Designing an antibody Fv against a HicA toxin

The target is a bacterial addiction module toxin of the HicA family. The binding site spans helical surfaces and neighbouring loops and strands.

Target sequence: MSPRLRRLSGREVVRALGSFGFVVISIRGSHARMRRVLPEGSEQNLTIPLHRELDVGTLAAIYRQASQFVPPEQLKPIFYHR

Starting Fv: VH: QVQLQESGPGLVKPSETLSLTCTVSGFIVENHNWHWVRQAPGKGLEWLGVIYPLGRTWYNTPFTSRLTISVDTSKNQFSLKLSSVTAADTAVYYCARMYVTYLDHWGQGTLVTVSS VL: EIVLTQSPDFQSVTPKEKVTITCRASQSVNNWLHWYQQKPDQSPKLLIKHAKTLNSGIPSRFSGSGSGTDFTLTINSLEAEDAATYYCQQAYSATWTFGQGTKLEIK

A model of the two together, with the target as the first chain:
Amino acid sequence: MSPRLRRLSGREVVRALGSFGFVVISIRGSHARMRRVLPEGSEQNLTIPLHRELDVGTLAAIYRQASQFVPPEQLKPIFYHR
Amino acid sequence: QVQLQESGPGLVKPSETLSLTCTVSGFIVENHNWHWVRQAPGKGLEWLGVIYPLGRTWYNTPFTSRLTISVDTSKNQFSLKLSSVTAADTAVYYCARMYVTYLDHWGQGTLVTVSS
Amino acid sequence: EIVLTQSPDFQSVTPKEKVTITCRASQSVNNWLHWYQQKPDQSPKLLIKHAKTLNSGIPSRFSGSGSGTDFTLTINSLEAEDAATYYCQQAYSATWTFGQGTKLEIK
């Protein structure tokens, strides 16, 4: 894992994941629930804290969860410094 | 409807900078991943690079020192600059939108010729 | 860099025949492999996504198969309008690559 995560807000993460087809379906408290539906009908869900600046552990956890649905190499340019 | 349209000079002199703009309608430019792909006459498709939301870019290895992709949110456009061009950069240039991991919308393409 | 090698480079085919085009990746791309069709003087058009899923509006005579390193595009009962160049593309790496293309002509 790269030691140089970017500093990102929750809304920046939501926008980035939106570019891969995830849509915000609800906001509860300080969290956005995002969903992508695949052509065969299966659903992929992510929950993103909407804090102004996400701590490193939270951002790394989001990266790992999103990597189940998006190739990690596609996520690296967004989440990590080059 | 959704439309991507490339524009820019069709002729560029060697050693100068090739500059193209893609005008986007039907999408908000800052919400999507945008790609440039080119095709030399009679040749295959060559991926050049992408700009992600938040302004991050990733360029194909041969172009990392010469290529700049950027977004203009006020005009709903994104652009390509390729510096120090040679005849090898003569191609049809396409702009395209990424969805998931594939290019589902393409511009019509614009031919750029590099010649003295 | 992930190299995609298509076979054949060129094929002259008779209408109604079954056509098979292959794409082999230099390393696994799982199912992050897509197929595009490009007719003369036109922009590429998305045909098959994630190796096997037809894009909306694509005729059912097209199908895709494979995963990992070996992928196949099949056209069952070729039609004249299918004369085009076909490209595979991988999105597993941050650096995308296309195959070199397979040109199909009718006759």

All structures and binding outcomes here are computed, not measured. H: and L: mark the binder's heavy and light chains, while target residues have no prefix. Numbering runs sequentially along each chain. Each step makes swaps in the template, the best design so far.

1. H:Glu30 grazes Arg15, and H:Pro53 rests against Arg15 and Ser19. Would you expect H:p.Glu30Trp with H:p.Pro53Asp to loosen the binder's hold? Prediction: yes, it loosens. The tryptophan packs against Arg15 and hydrogen-bonds to it through its own backbone, while the aspartate adds a salt bridge to Arg15. Losing proline's packing and rigidity may outweigh these gains, though neither swap is tested alone.

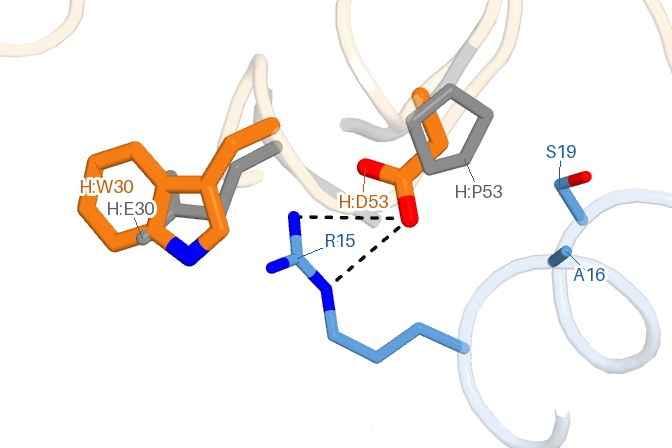
H:p.Pro53Asp and H:p.Glu30Trp near Arg15 and Ser19, with old side chains gray, new ones orange and target residues blue. Dashes in these pictures mark polar contacts in a single prediction; only those that persist from model to model count as bonds in the text.

2. In CDR-H2, H:Arg56 touches Arg6 and Pro77 and hydrogen-bonds to the Pro77 and Tyr80 backbones. In CDR-L3, the L:Ala91 backbone bonds to Gln74. Is binding better or worse with H:p.Arg56Ser and L:p.Ala91Ser? Prediction: better, and both swaps enter the template. The serines keep the Pro77 and Gln74 bonds. Removing a positive charge beside Arg6 plausibly relieves repulsion, although either swap could contribute.

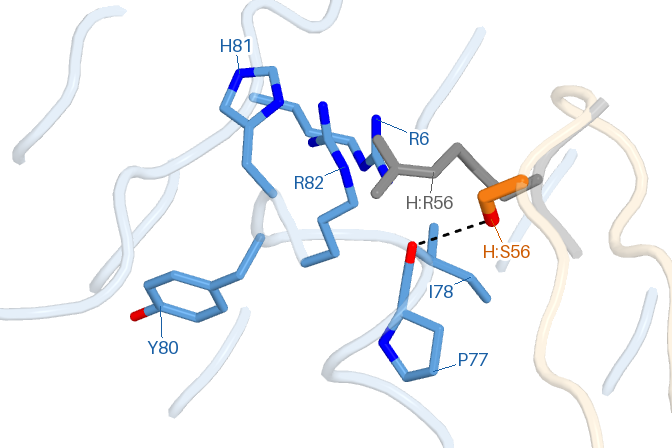
H:p.Arg56Ser near Arg6, Pro77 and Tyr80.

3. L:Tyr92 brushes Pro71, Glu73 and Gln74, and the L:Ser93 backbone bonds to Gln74. Would L:p.Tyr92Phe with L:p.Ser93Glu strengthen binding? Prediction: no, it would weaken. Those contacts persist, but L:Ala94 loses its packing against Glu73, which may repel the new glutamate.

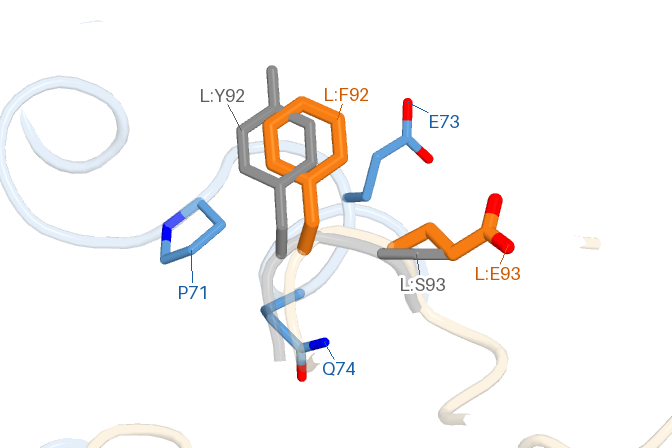
L:p.Tyr92Phe and L:p.Ser93Glu beside Pro71, Glu73 and Gln74.

4. In CDR-L1, L:Trp32 lies against Phe69 and Pro71. Would L:p.Trp32Tyr loosen the hold? Prediction: no, it is about the same, and the template keeps tryptophan. Tyrosine still covers Pro71 and trades Phe69 packing for a hydrogen bond to that residue's backbone, apparently an even exchange.

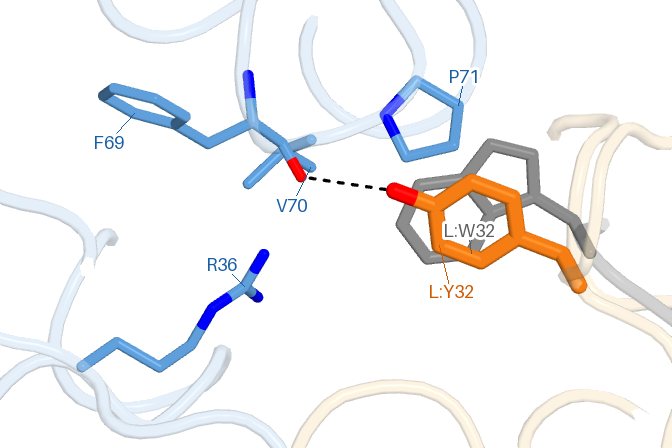
L:p.Trp32Tyr beside Phe69 and Pro71.

5. L:Ser91 bonds to Gln74 through its backbone. Does the L:p.Ser91Asp variant bind better or worse than the template? Prediction: far worse. No reliable binding arrangement emerges, so contacts cannot explain the drop. Burying a charge here may be costly.

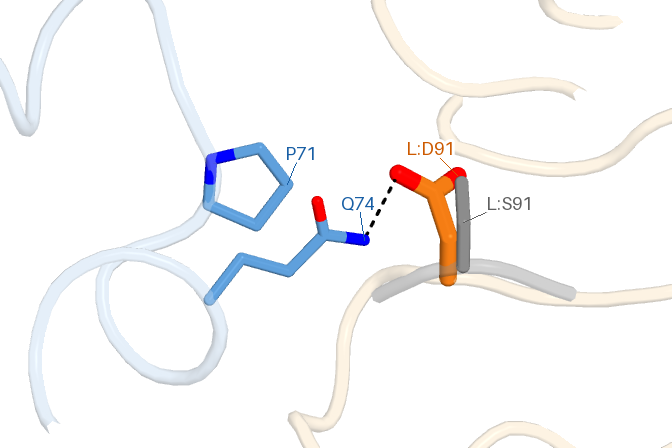
L:p.Ser91Asp near Pro71 and Gln74.

6. H:Tyr52 in CDR-H2 covers Pro77 and Ile78, while L:Trp32 meets Phe69 and Pro71. Would H:p.Tyr52Gly with L:p.Trp32Tyr strengthen binding? Prediction: no, it would weaken. Glycine makes no lasting contact, L:Tyr32 behaves as before, and L:Ser93 loses its Gln74 bond. Since the light-chain swap alone is neutral, removing the H:Tyr52 side chain is the likely cause.

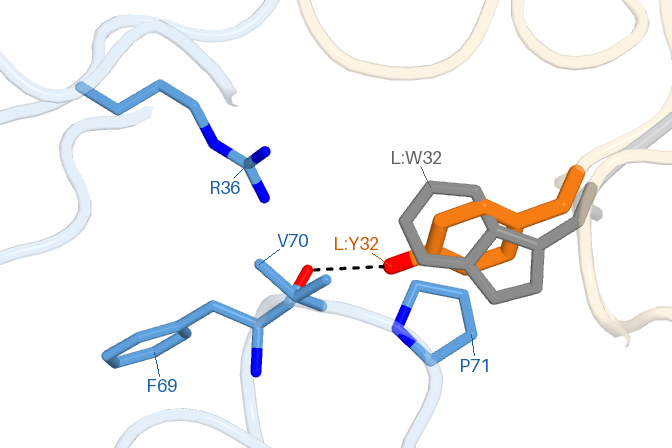
L:p.Trp32Tyr with Arg36, Phe69, Val70 and Pro71.

7. Would you expect H:p.Tyr52Phe, which removes only the hydroxyl from the ring covering Pro77 and Ile78, to loosen the hold? Prediction: yes, greatly. The binder cannot be placed with confidence. The hydroxyl may matter, but the template's packing contacts do not explain so large a loss.

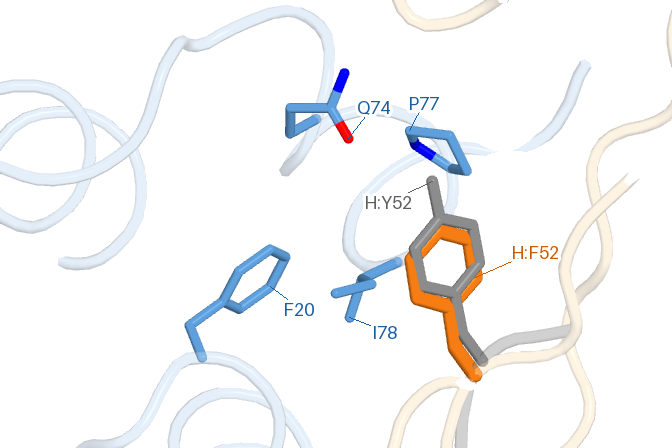
H:p.Tyr52Phe near Gln74, Pro77 and Ile78.

8. In CDR-H1, H:Asn33 hydrogen-bonds to Ser19. Is binding better or worse with H:p.Asn33Ser? Prediction: better, and the swap joins the template. Serine only grazes Ser19, but H:Asn31 now packs against Arg15 and H:Thr101 against Phe20. A smaller side chain may let the surrounding loops settle closer, repaying the lost bond.

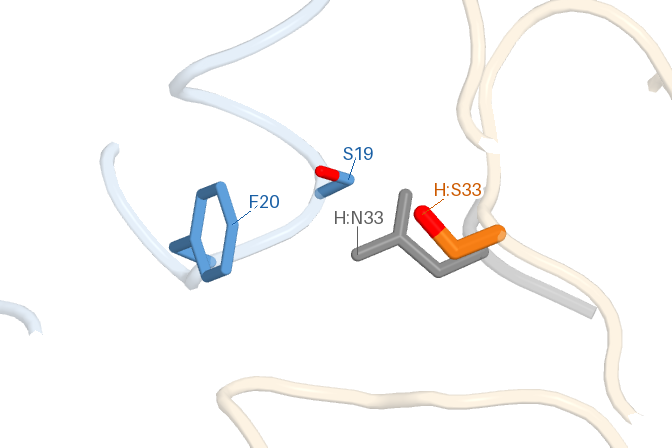
H:p.Asn33Ser beside Ser19 and Phe20.

9. L:Ser91 still has its backbone bond to Gln74. If the binder carried L:p.Ser91Asn, would binding get stronger? Prediction: no, it would weaken. The bond survives, but the heavy chain loses packing against Arg15, Phe20 and Gly21 while gaining some against Arg36. Together with the aspartate result, this suggests that position 91 has little spare room.

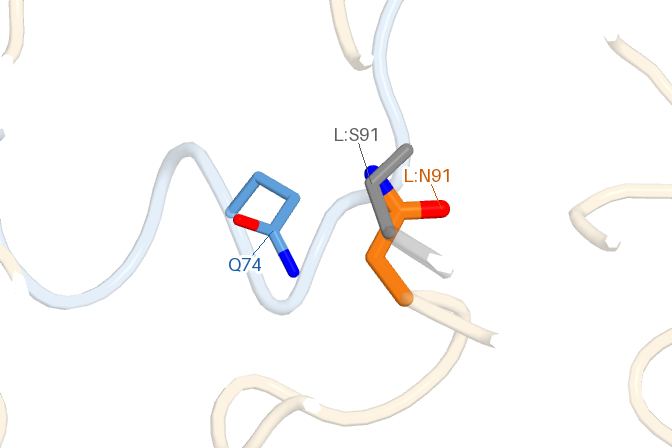
L:p.Ser91Asn beside Gln74.

10. H:Leu54 touches Glu12 and Ala16, and H:Ser56 bonds to the Pro77 backbone. Would H:p.Leu54Phe with H:p.Ser56Met loosen the hold? Prediction: yes, greatly. Phenylalanine keeps only Glu12, and methionine exchanges the hydrogen bond for packing against Arg6 and Ile78. The pair may be too bulky for CDR-H2 to seat well.

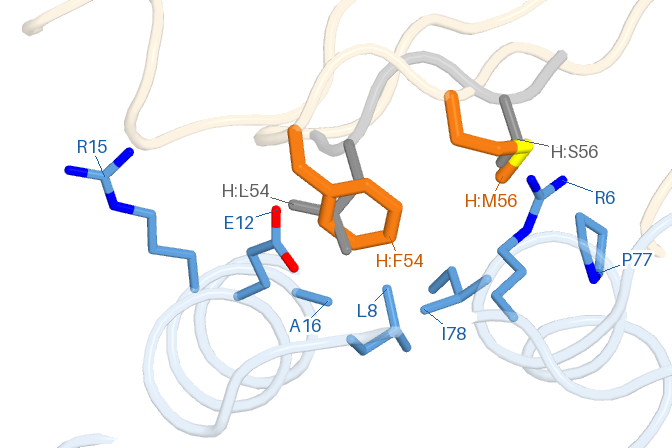
H:p.Leu54Phe and H:p.Ser56Met among Arg6, Glu12, Ala16, Pro77 and Ile78.

11. In CDR-H3, H:Val100 touches Phe20 and shares a backbone-to-backbone hydrogen bond with Ser19. L:Trp96 packs against Gln74 and bonds to it. Is binding better or worse with H:p.Val100Tyr and L:p.Trp96Leu? Prediction: better, and the template takes both. Tyrosine keeps valine's contacts, packs against Arg36, and hydrogen-bonds to Arg36 and the Phe69 backbone. Leucine hardly reaches Gln74. The long, polar-tipped ring plausibly outweighs that loss, though the swaps are not separated.

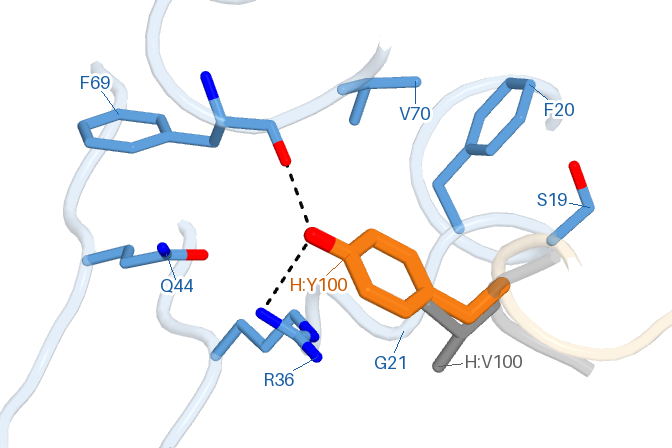
H:p.Val100Tyr among Ser19, Phe20, Arg36 and Phe69.

12. H:Tyr52 now bonds to Gln74 besides covering Pro77 and Ile78, and L:Trp32 still meets Phe69 and Pro71. Would H:p.Tyr52Leu with L:p.Trp32Tyr strengthen binding? Prediction: no, it would weaken. Leucine keeps the packing without the bond, and L:Tyr32 holds only Pro71. The earlier variants point to losing H:Tyr52 as the likelier cause.

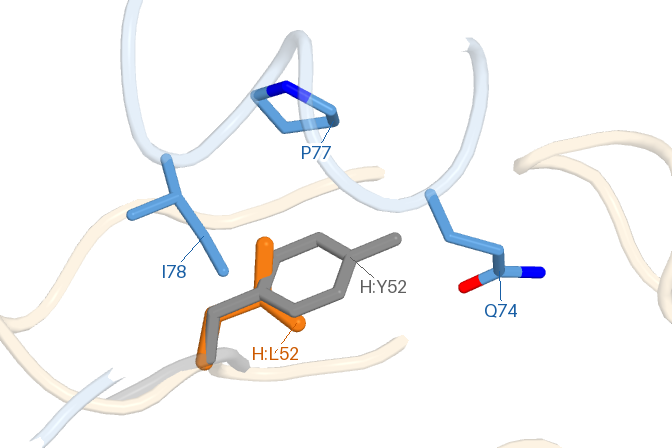
H:p.Tyr52Leu beside Gln74, Pro77 and Ile78.

13. H:Pro53 rests on Ala16 and Ser19, and H:Trp58 on Pro77 and Arg82. Would H:p.Pro53Thr with H:p.Trp58Tyr loosen the hold? Prediction: no, it is about the same, so the template stays. Both new residues merely skim the target, and H:Tyr52 loses its Gln74 bond, which suggests that this bond alone does not explain tyrosine's value. Renewed packing of L:Ala94 against Glu73 may compensate.

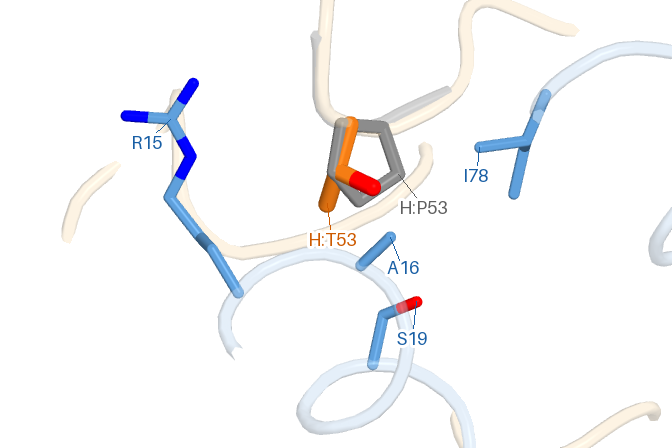
H:p.Pro53Thr near Arg15, Ala16, Ser19 and Ile78.

14. In CDR-H3, H:Met98 brushes Ser19 and Gln74, and H:Tyr99 lies over Gly21. Is binding better or worse with H:p.Met98Asn and H:p.Tyr99Leu? Prediction: worse. Both replacements make only glancing contact, and H:Tyr100 loses its bonds to Ser19 and Arg36. The original pair probably helps position that neighbour.

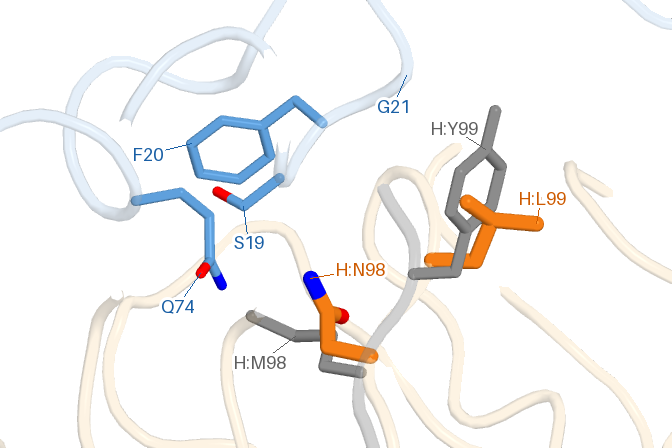
H:p.Met98Asn and H:p.Tyr99Leu near Ser19, Phe20, Gly21 and Gln74.

15. Would binding get stronger with H:p.Tyr99Arg, which replaces the ring over Gly21? Prediction: no, it would weaken. Arginine only grazes Ser19. H:Tyr100 gains a bond to the Val37 backbone but loses those to Ser19, Arg36 and Phe69. A flat ring against glycine may brace the loop as neither arginine nor leucine can.

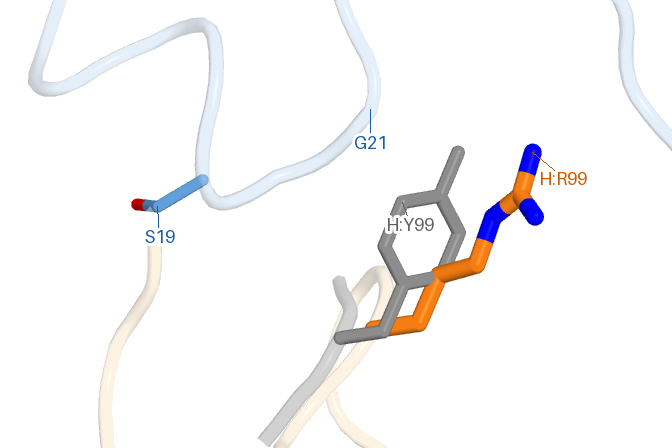
H:p.Tyr99Arg beside Ser19 and Gly21.

The best design in the series is the template from step 11, predicted to bind far better than the start, with a confidently modelled interface. It carries H:p.Asn33Ser, H:p.Arg56Ser, H:p.Val100Tyr, L:p.Ala91Ser and L:p.Trp96Leu.

Final Fv: VH: QVQLQESGPGLVKPSETLSLTCTVSGFIVENHSWHWVRQAPGKGLEWLGVIYPLGSTWYNTPFTSRLTISVDTSKNQFSLKLSSVTAADTAVYYCARMYYTYLDHWGQGTLVTVSS VL: EIVLTQSPDFQSVTPKEKVTITCRASQSVNNWLHWYQQKPDQSPKLLIKHAKTLNSGIPSRFSGSGSGTDFTLTINSLEAEDAATYYCQQSYSATLTFGQGTKLEIK

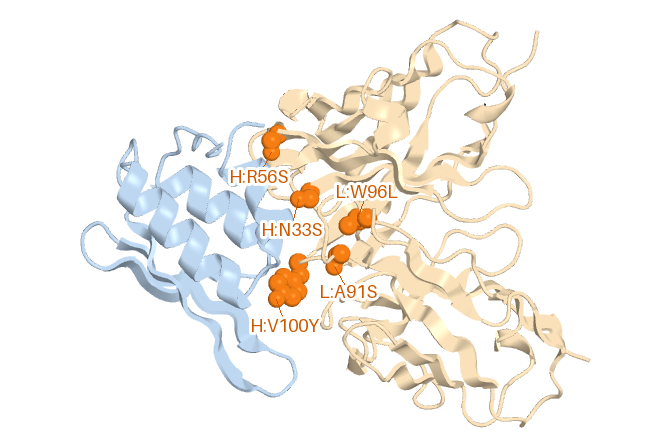
The final complex, with the target pale blue, the binder pale orange and side chains that differ from the start as orange spheres.

Against this target, the predictions favor three heavy-chain tyrosines: H:Tyr52 over Pro77 and Ile78, H:Tyr99 over Gly21, and H:Tyr100 reaching from Ser19 and Phe20 to Arg36 and Phe69. They favor small, neutral serines at H:33, H:56 and L:91, with leucine at H:54 and the CDR-L3 backbone bonding to Gln74. Either tryptophan or tyrosine at L:32 can cover Pro71, and H:53 and H:58 tolerate threonine and tyrosine together.

The predictions argue against replacing H:Tyr52 or H:Tyr99 and against enlarging L:91 beyond serine. Less certainly, because the evidence comes from paired swaps, they also disfavor positive charge beside Arg6, negative charge near Glu73 and added bulk at H:54 and H:56.